Side-chain changes in a minibinder against a Bacteroidota response regulatory domain-containing protein

Target sequence: MTASTLQAKKTKKVLIIEDEGDMCLLLNIILTGKEMELEHVKNLSAAKEYLKEHQPEVVLLDNKLPDGFGVDFISYIKANYPSIKIIMISGFDISAKDVALDNGADIFLEKPFTKNQLYQSITGLLHN

Starting binder, 76 residues: SVEDQSPEERAALEQRAFEEYLAHFIREGSKEANLKEVRSQARFLLKNETDVLHRIMYSGLIKAINEYLAILAAAQ

Structure prediction before any mutation:
Amino acid sequence: MTASTLQAKKTKKVLIIEDEGDMCLLLNIILTGKEMELEHVKNLSAAKEYLKEHQPEVVLLDNKLPDGFGVDFISYIKANYPSIKIIMISGFDISAKDVALDNGADIFLEKPFTKNQLYQSITGLLHN
Amino acid sequence: SVEDQSPEERAALEQRAFEEYLAHFIREGSKEANLKEVRSQARFLLKNETDVLHRIMYSGLIKAINEYLAILAAAQ
């Protein structure tokens, strides 16, 4: 039995891809008191580097990022990390929703959202 | 015996400390447009929130954003 097998963690890992820390700060406030490990990267390039070394269960993905659009990154995640669940968070845009879901997003969460919508979206995608 | 602080006084001190932390965070790198979007989301959450801790944190965030935006507006 290897040490990695004995160290299997039950912590829910969530990666937030959002270009400013302010929305990430609000997301941390909303999820206060929940047993989740939240990490934040500010652009798609940083997300690619993070995913090489870490296996989040859920990605919260904003569409407008400084180095590209989140909808285009959905296909990259699904091709390279098919077990990762993806929540696209965006303002109202019917064409962005359709593209995100066609590219493999599991949930499209429209702003503004409630605490329960966010929490239930994340927990509904986890293995319980 | 002496009660040092009432629960209300301790809650007020904790909220003030949280608000000062947020003001410091926002001044160090936040952009006005993103702050307005986050404020709009936080106001939406506050209207529907019944949990005291979350209400304190949303209102503290909104207050910190409003104070910084007022500083920016006064500098124009």

The site on the target centred on a hydrophobic helical surface made of M23, L25, L26, I29 and I30. An acidic stretch, D19 to D22, lay at one end, and K111, P112, F113, T114 and K115 ran alongside. Below, I mark target residues as such, and all others belong to the binder. Every structure and outcome here was predicted by computer, and none was measured.

1. The first design changed L to Y at position 35 and F to Q at position 44, both in helix 2. L35 had rested against target D22, and F44 against target P112, F113 and T114. My read on the pair: a large predicted loss in affinity. The model could not place this binder reliably, so there were no contacts to interpret. The starting binder remained the parent sequence.

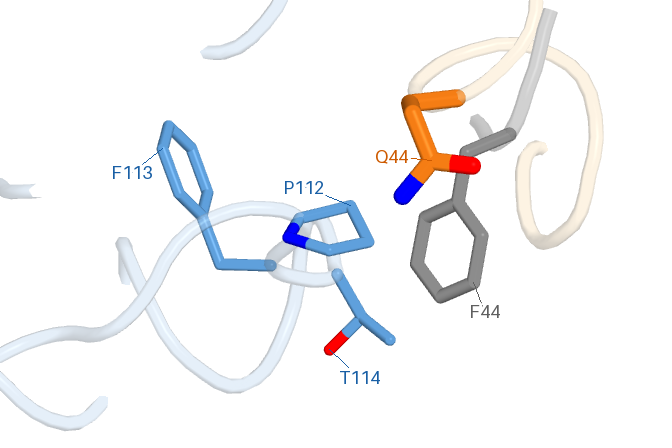
F to Q at position 44, overlaid on the parent's pose by target P112, F113 and T114, with the old side chain gray, the new one orange and target residues blue. Only one of the repeated predictions is pictured each time, with dashes for its possible hydrogen bonds; the discussion ignores those that don't recur across predictions.

2. Next came M to L at position 57 in helix 3, where methionine had touched target I29 and T32. The predicted effect on binding, judged against the parent sequence, was a reduction. Leucine reached the same residues, so the contacts did not explain the drop, and the change was left behind.

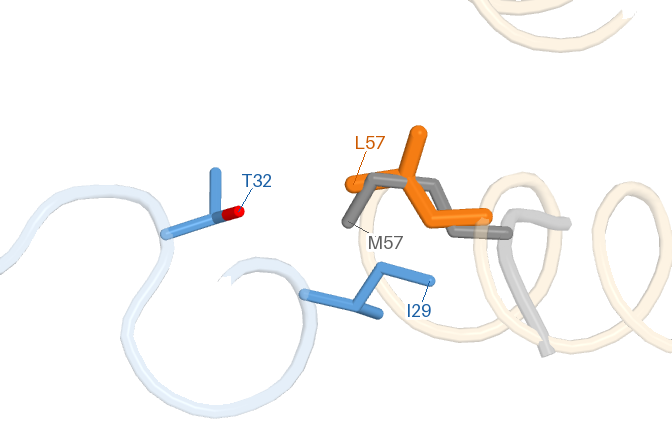
M to L at position 57, with target I29 and T32.

3. This design changed H to F at position 24 in helix 1, where histidine had made no lasting contact. The variant was predicted to bind much more strongly, and it became the parent sequence. F24 lay against target G21 and L25, suggesting that a nonpolar ring suited this edge of the hydrophobic surface. Helix 1 also settled differently: Y21 met target L25 and I29, and E28 formed a salt bridge with target K42, while F18 and L22 lost their contacts and F25 left target G21.

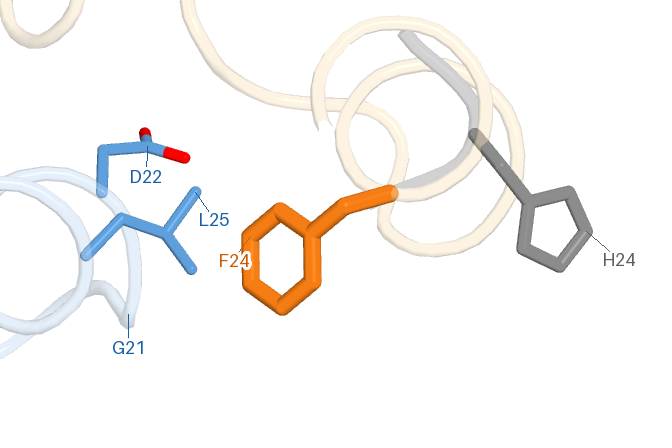
H to F at position 24, with the old binder overlaid on the new pose by target G21, D22 and L25.

4. Here the changes were Q to Y at position 41 and F to I at position 44. Q41, in helix 2, had touched target L26, P112 and F113 and hydrogen-bonded to that phenylalanine's backbone, while F44 had covered target P112 to T114. The prediction marked the variant as strongly affinity-lowering. Y41 kept the hydrogen bond, but I44 reached only target P112. Lost coverage of the loop was a plausible cause, though the bulkier tyrosine may have contributed.

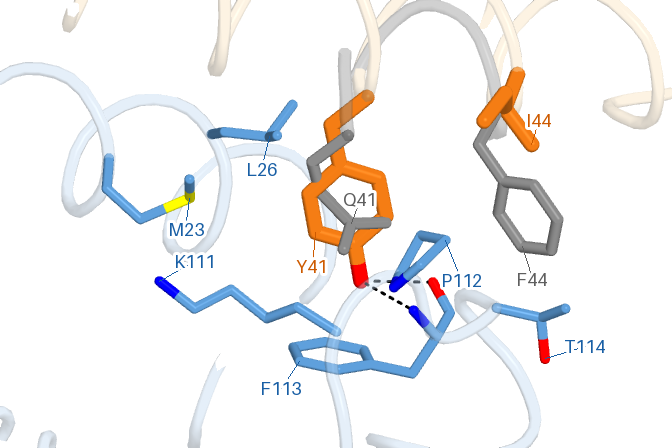
Q to Y at position 41 and F to I at position 44, with target M23, L26 and K111 to T114.

5. A to M at position 42 lengthened a helix 2 side chain that had sat against target L26. My read: a steep loss in modelled affinity. M42 still touched that leucine, but L45 came off it and V38 came off target M23. Methionine likely crowded a spot that was already snug.

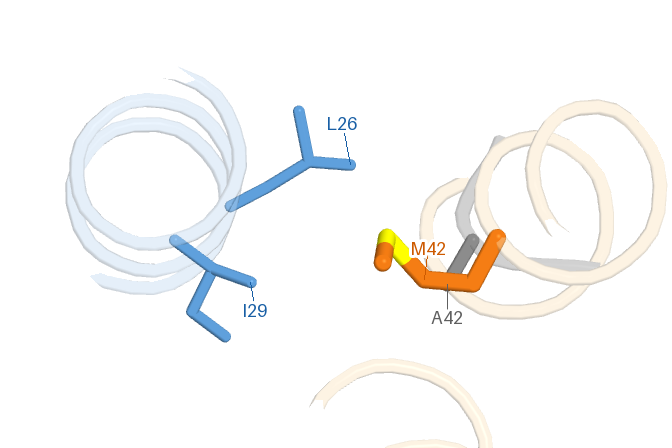
A to M at position 42, with target L26 and I29.

6. F to N at position 25 replaced a helix 1 ring that had leaned on target D22 and L25. The computed effect on binding was a large reduction. N25 only grazed target L25, F24 lost its contacts, and F18 and L22 regained their original ones. The F25 ring apparently helped hold helix 1 in its newer arrangement.

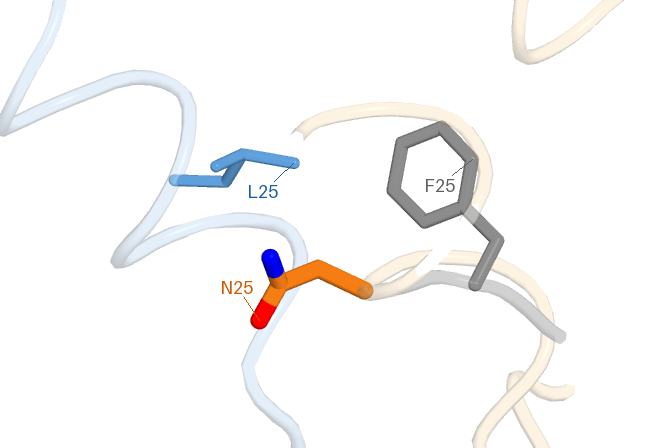
F to N at position 25, with the old binder overlaid on the new pose by target L25.

7. This design changed H to S at position 54 in helix 3. H54 had touched target I29, I30 and K115, hydrogen-bonding to the isoleucines' backbone. The variant was expected to bind about as strongly, and the parent sequence stayed. S54 merely brushed target I29, so the histidine's contacts seemed to add little net benefit, perhaps because water could satisfy the same backbone groups.

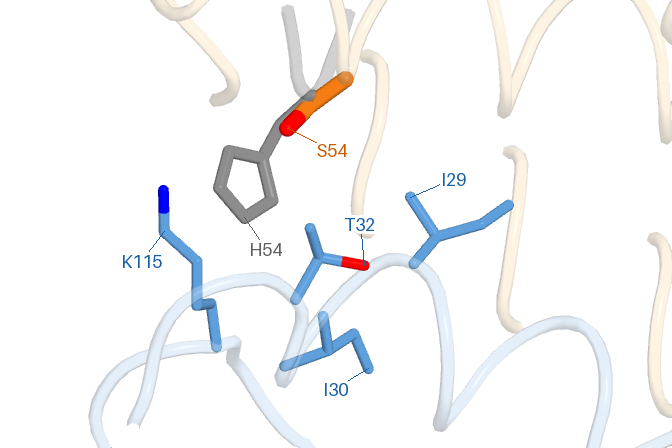
H to S at position 54, with target I29, I30, T32 and K115.

8. L to Y at position 35 was then tested alone, replacing the leucine beside target D22. The variant was predicted to be sharply affinity-lowering. Y35 found no stable contact, and S30 lost its hydrogen bond to target D22. The larger ring probably fitted poorly there, which may also have contributed to the first design's result.

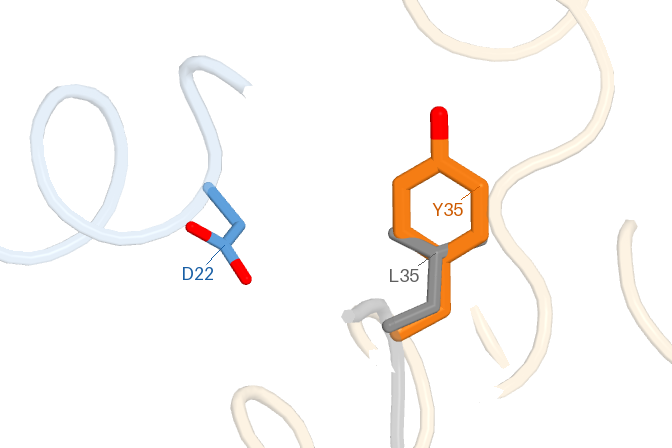
L to Y at position 35, with target D22.

9. In helix 3, M to L at position 57 was paired with Y to F at position 58. M57 had touched target I29, and Y58 target L26, I29 and I30. My read: a predicted gain in affinity, and this became the parent sequence. Both replacements kept those partners. Nearby, E49 packed against target K115, and H54 gained a hydrogen bond to that lysine while losing one to target I30. Shedding a hydroxyl may have suited this greasy patch, but F58 was never tested alone, and L57 had been tested alone only in an earlier parent.

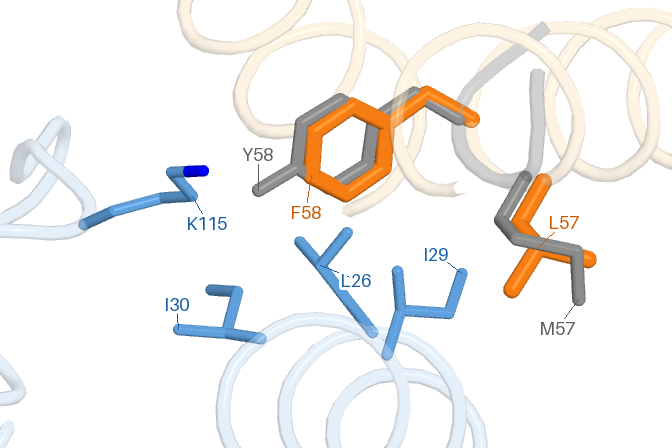
M to L at position 57 and Y to F at position 58, with target L26, I29, I30 and K115.

10. The next changes were A to F at position 17 in helix 1 and V to T at position 52 in helix 3. Neither old residue had consistently touched the target. The modelled effect on binding was a reduction. Neither new residue engaged the target either, so the contacts left this result unexplained.

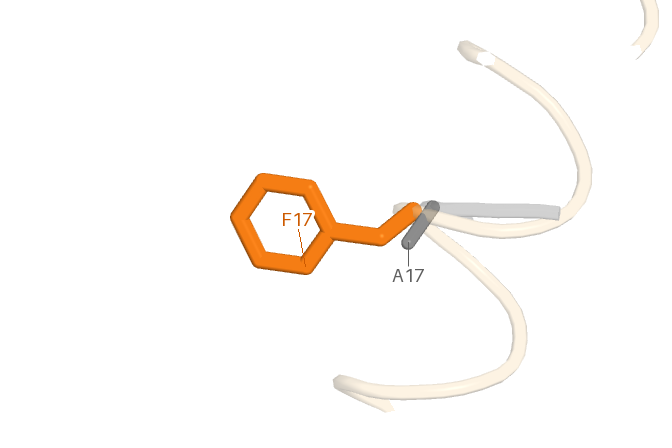
A to F at position 17, with no target residue near enough to show.

11. This design combined S to R at position 30, in a loop, with L to W at position 45, in helix 2. S30 had hydrogen-bonded to target D22, and L45 had touched target L26, I30 and T114. The variant was predicted to bind less strongly. R30 formed a salt bridge with target D22, and W45 added contacts with target F113 and K115. However, F24 left target G21 and L25, and F25 left target D22, losses that may have outweighed the additions.

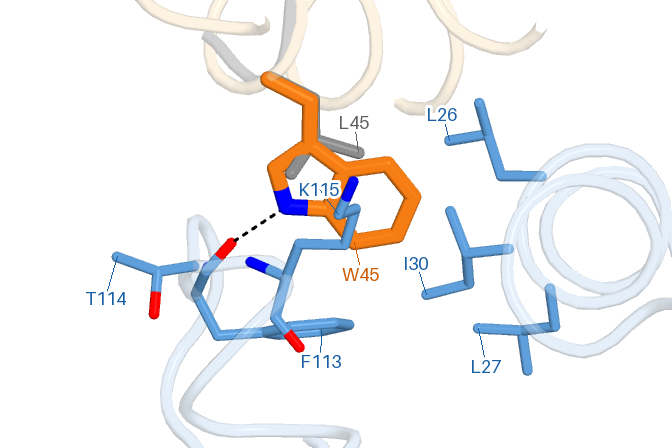
L to W at position 45, with target L26, L27, I30 and F113 to K115.

12. S to R at position 30 returned alongside K to Y at position 31. S30 had bonded to target D22, while K31 had lain against target E20 and made a backbone hydrogen bond with it. The prediction classed this variant as strongly affinity-lowering. R30 made salt bridges with target E20 and D22, and Y31 kept the packing but not the hydrogen bond. F24 and F25 lost the same contacts as in the previous design, hinting that the shared arginine displaced helix 1.

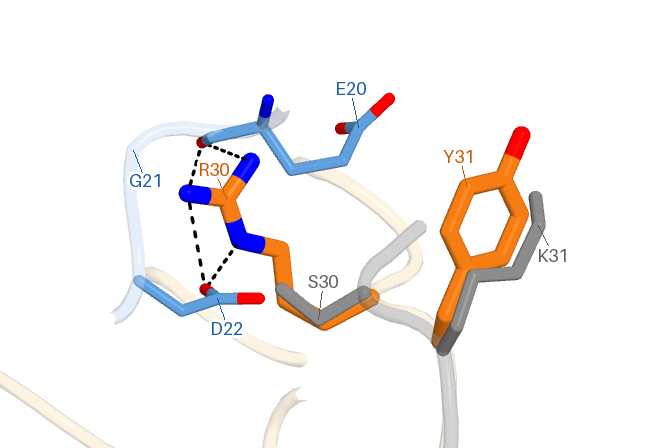
S to R at position 30 and K to Y at position 31, with target E20, G21 and D22.

13. Next were F to N at position 44 and L to Y at position 45. F44 had covered target P112 to T114, and L45 had met target L26, I30 and T114. My read: a loss in computed affinity. Y45 kept leucine's partners and hydrogen-bonded to the backbone of target F113, but N44 fell out of contact and E37 lost its salt bridge with target K111. The added bond likely could not replace the ring's broad packing.

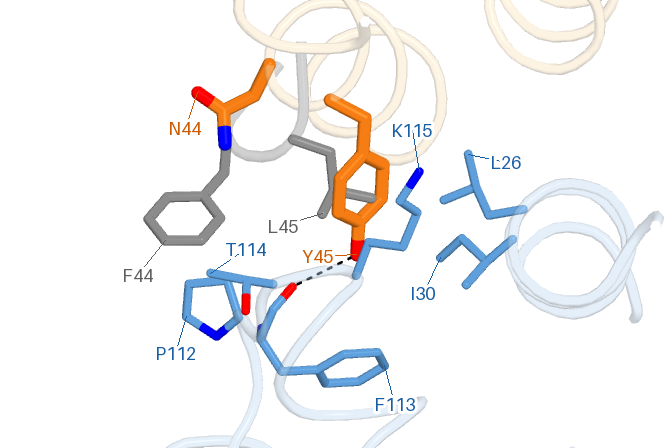
F to N at position 44 and L to Y at position 45, with target L26, I30 and P112 to K115.

14. This design changed Y to H at position 21 in helix 1 and S to A at position 30. Y21 had skimmed target L25 and I29, and S30 had bonded to target D22. Against the parent sequence, the expected effect was weaker binding. H21 settled on target L25, while A30 hardly reached target E20 and D22. Losing serine's hydroxyl was a plausible cause, though the changes were not separated.

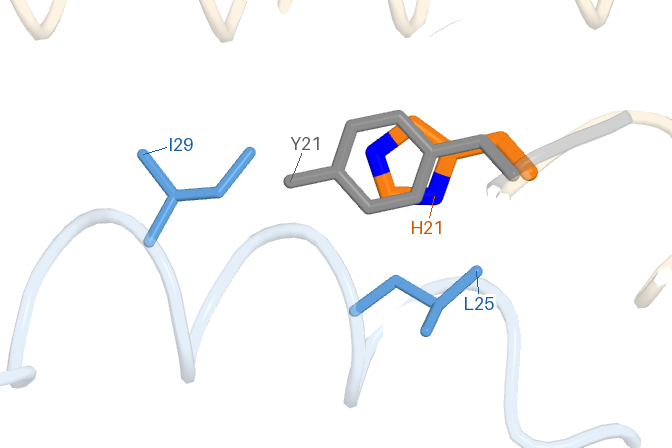
Y to H at position 21, with target L25 and I29.

15. F to V at position 24 came with Q to R at position 41. F24 had rested on target G21 and L25, and Q41 had sat among target M23, L26, P112 and F113. The variant was predicted to bind far less strongly. No dependable arrangement of the complex emerged. Valine may have been too short, or arginine's charge unwelcome in a largely nonpolar spot, but both were guesses.

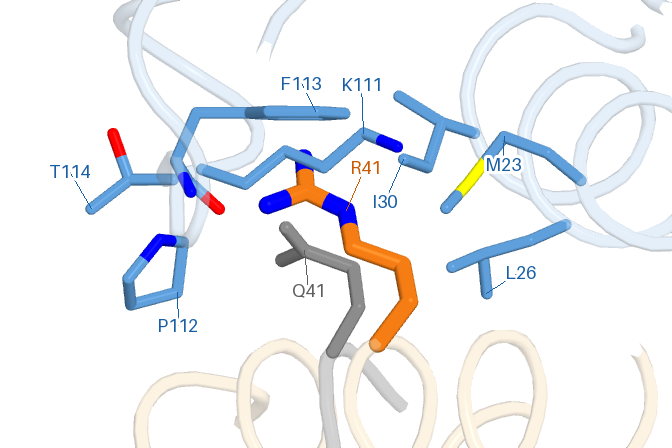
Q to R at position 41, overlaid on the parent's pose by target M23, L26, I30 and K111 to T114.

16. F to G at position 44 removed the side chain that had lain across target P112, F113 and T114. The variant was computed to be heavily affinity-lowering. G44 made no persistent contact, and Q41 stopped packing against target F113. This single change supported a role for the ring, although glycine could also have destabilized helix 2.

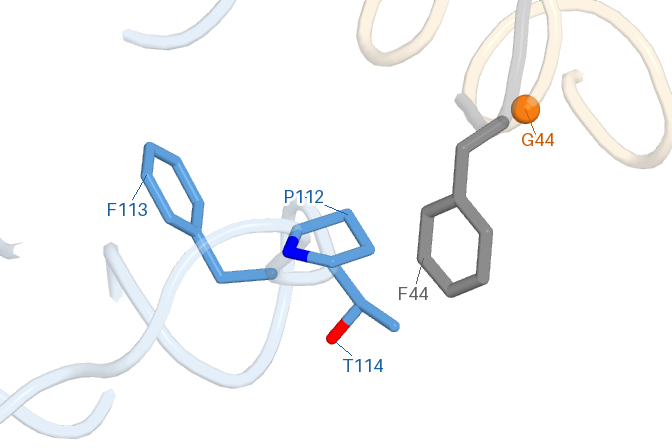
F to G at position 44, with target P112, F113 and T114.

17. In helix 2, V to W at position 38 was paired with Q to L at position 41. V38 had touched target D22, M23 and L26, and Q41 had spanned the target's helix and loop, bonding to the backbone of target F113. My read: a large predicted loss in affinity. W38 extended to target K111, but L41 lacked the hydrogen bond and L35 left target D22. Crowding, the missing bond or both could have been responsible.

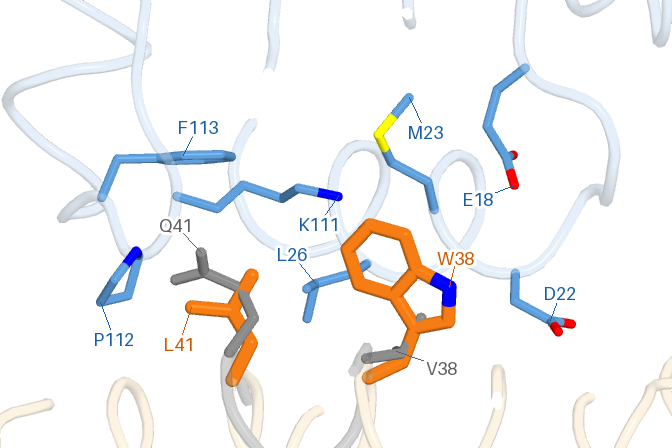
V to W at position 38 and Q to L at position 41, with target D22, M23, L26 and K111 to F113.

The best overall was design 9, predicted to bind far better than the start and modelled with a confident interface. It carried H to F at position 24, M to L at position 57 and Y to F at position 58.

Final sequence: SVEDQSPEERAALEQRAFEEYLAFFIREGSKEANLKEVRSQARFLLKNETDVLHRILFSGLIKAINEYLAILAAAQ

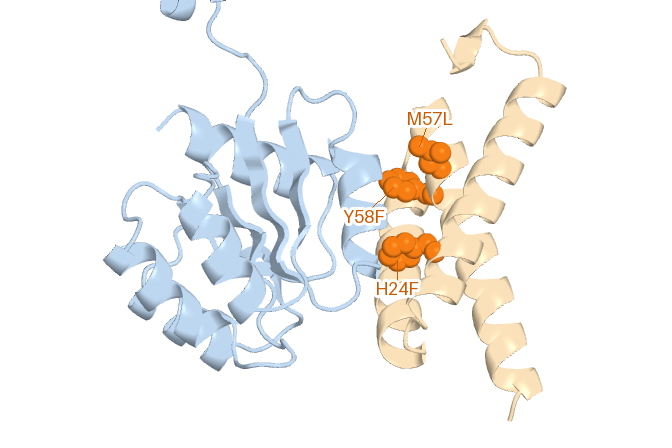
The final complex, with the target pale blue, the binder pale orange and the changed side chains as orange spheres.

For this target, the predictions favored phenylalanines at binder positions 24 and 25 over target L25, another at 44 across target P112 to T114, and nonpolar L45, L57 and F58 around target L26, I29 and I30. Among polar residues, they favored keeping S30 to hydrogen-bond with target D22 and Q41 with the backbone of target F113, although neither was changed alone. E28, E37 and E49 paired with target lysines at the rim, but were never varied.

The predictions argued against extra bulk at positions 35 and 42 and against giving up the rings at 25 and 44. Less certainly, because the changes came in pairs, they also disfavored large aromatics at 38 and 45 and arginine at 30. Added contacts generally did not pay off when existing packing was lost along the way.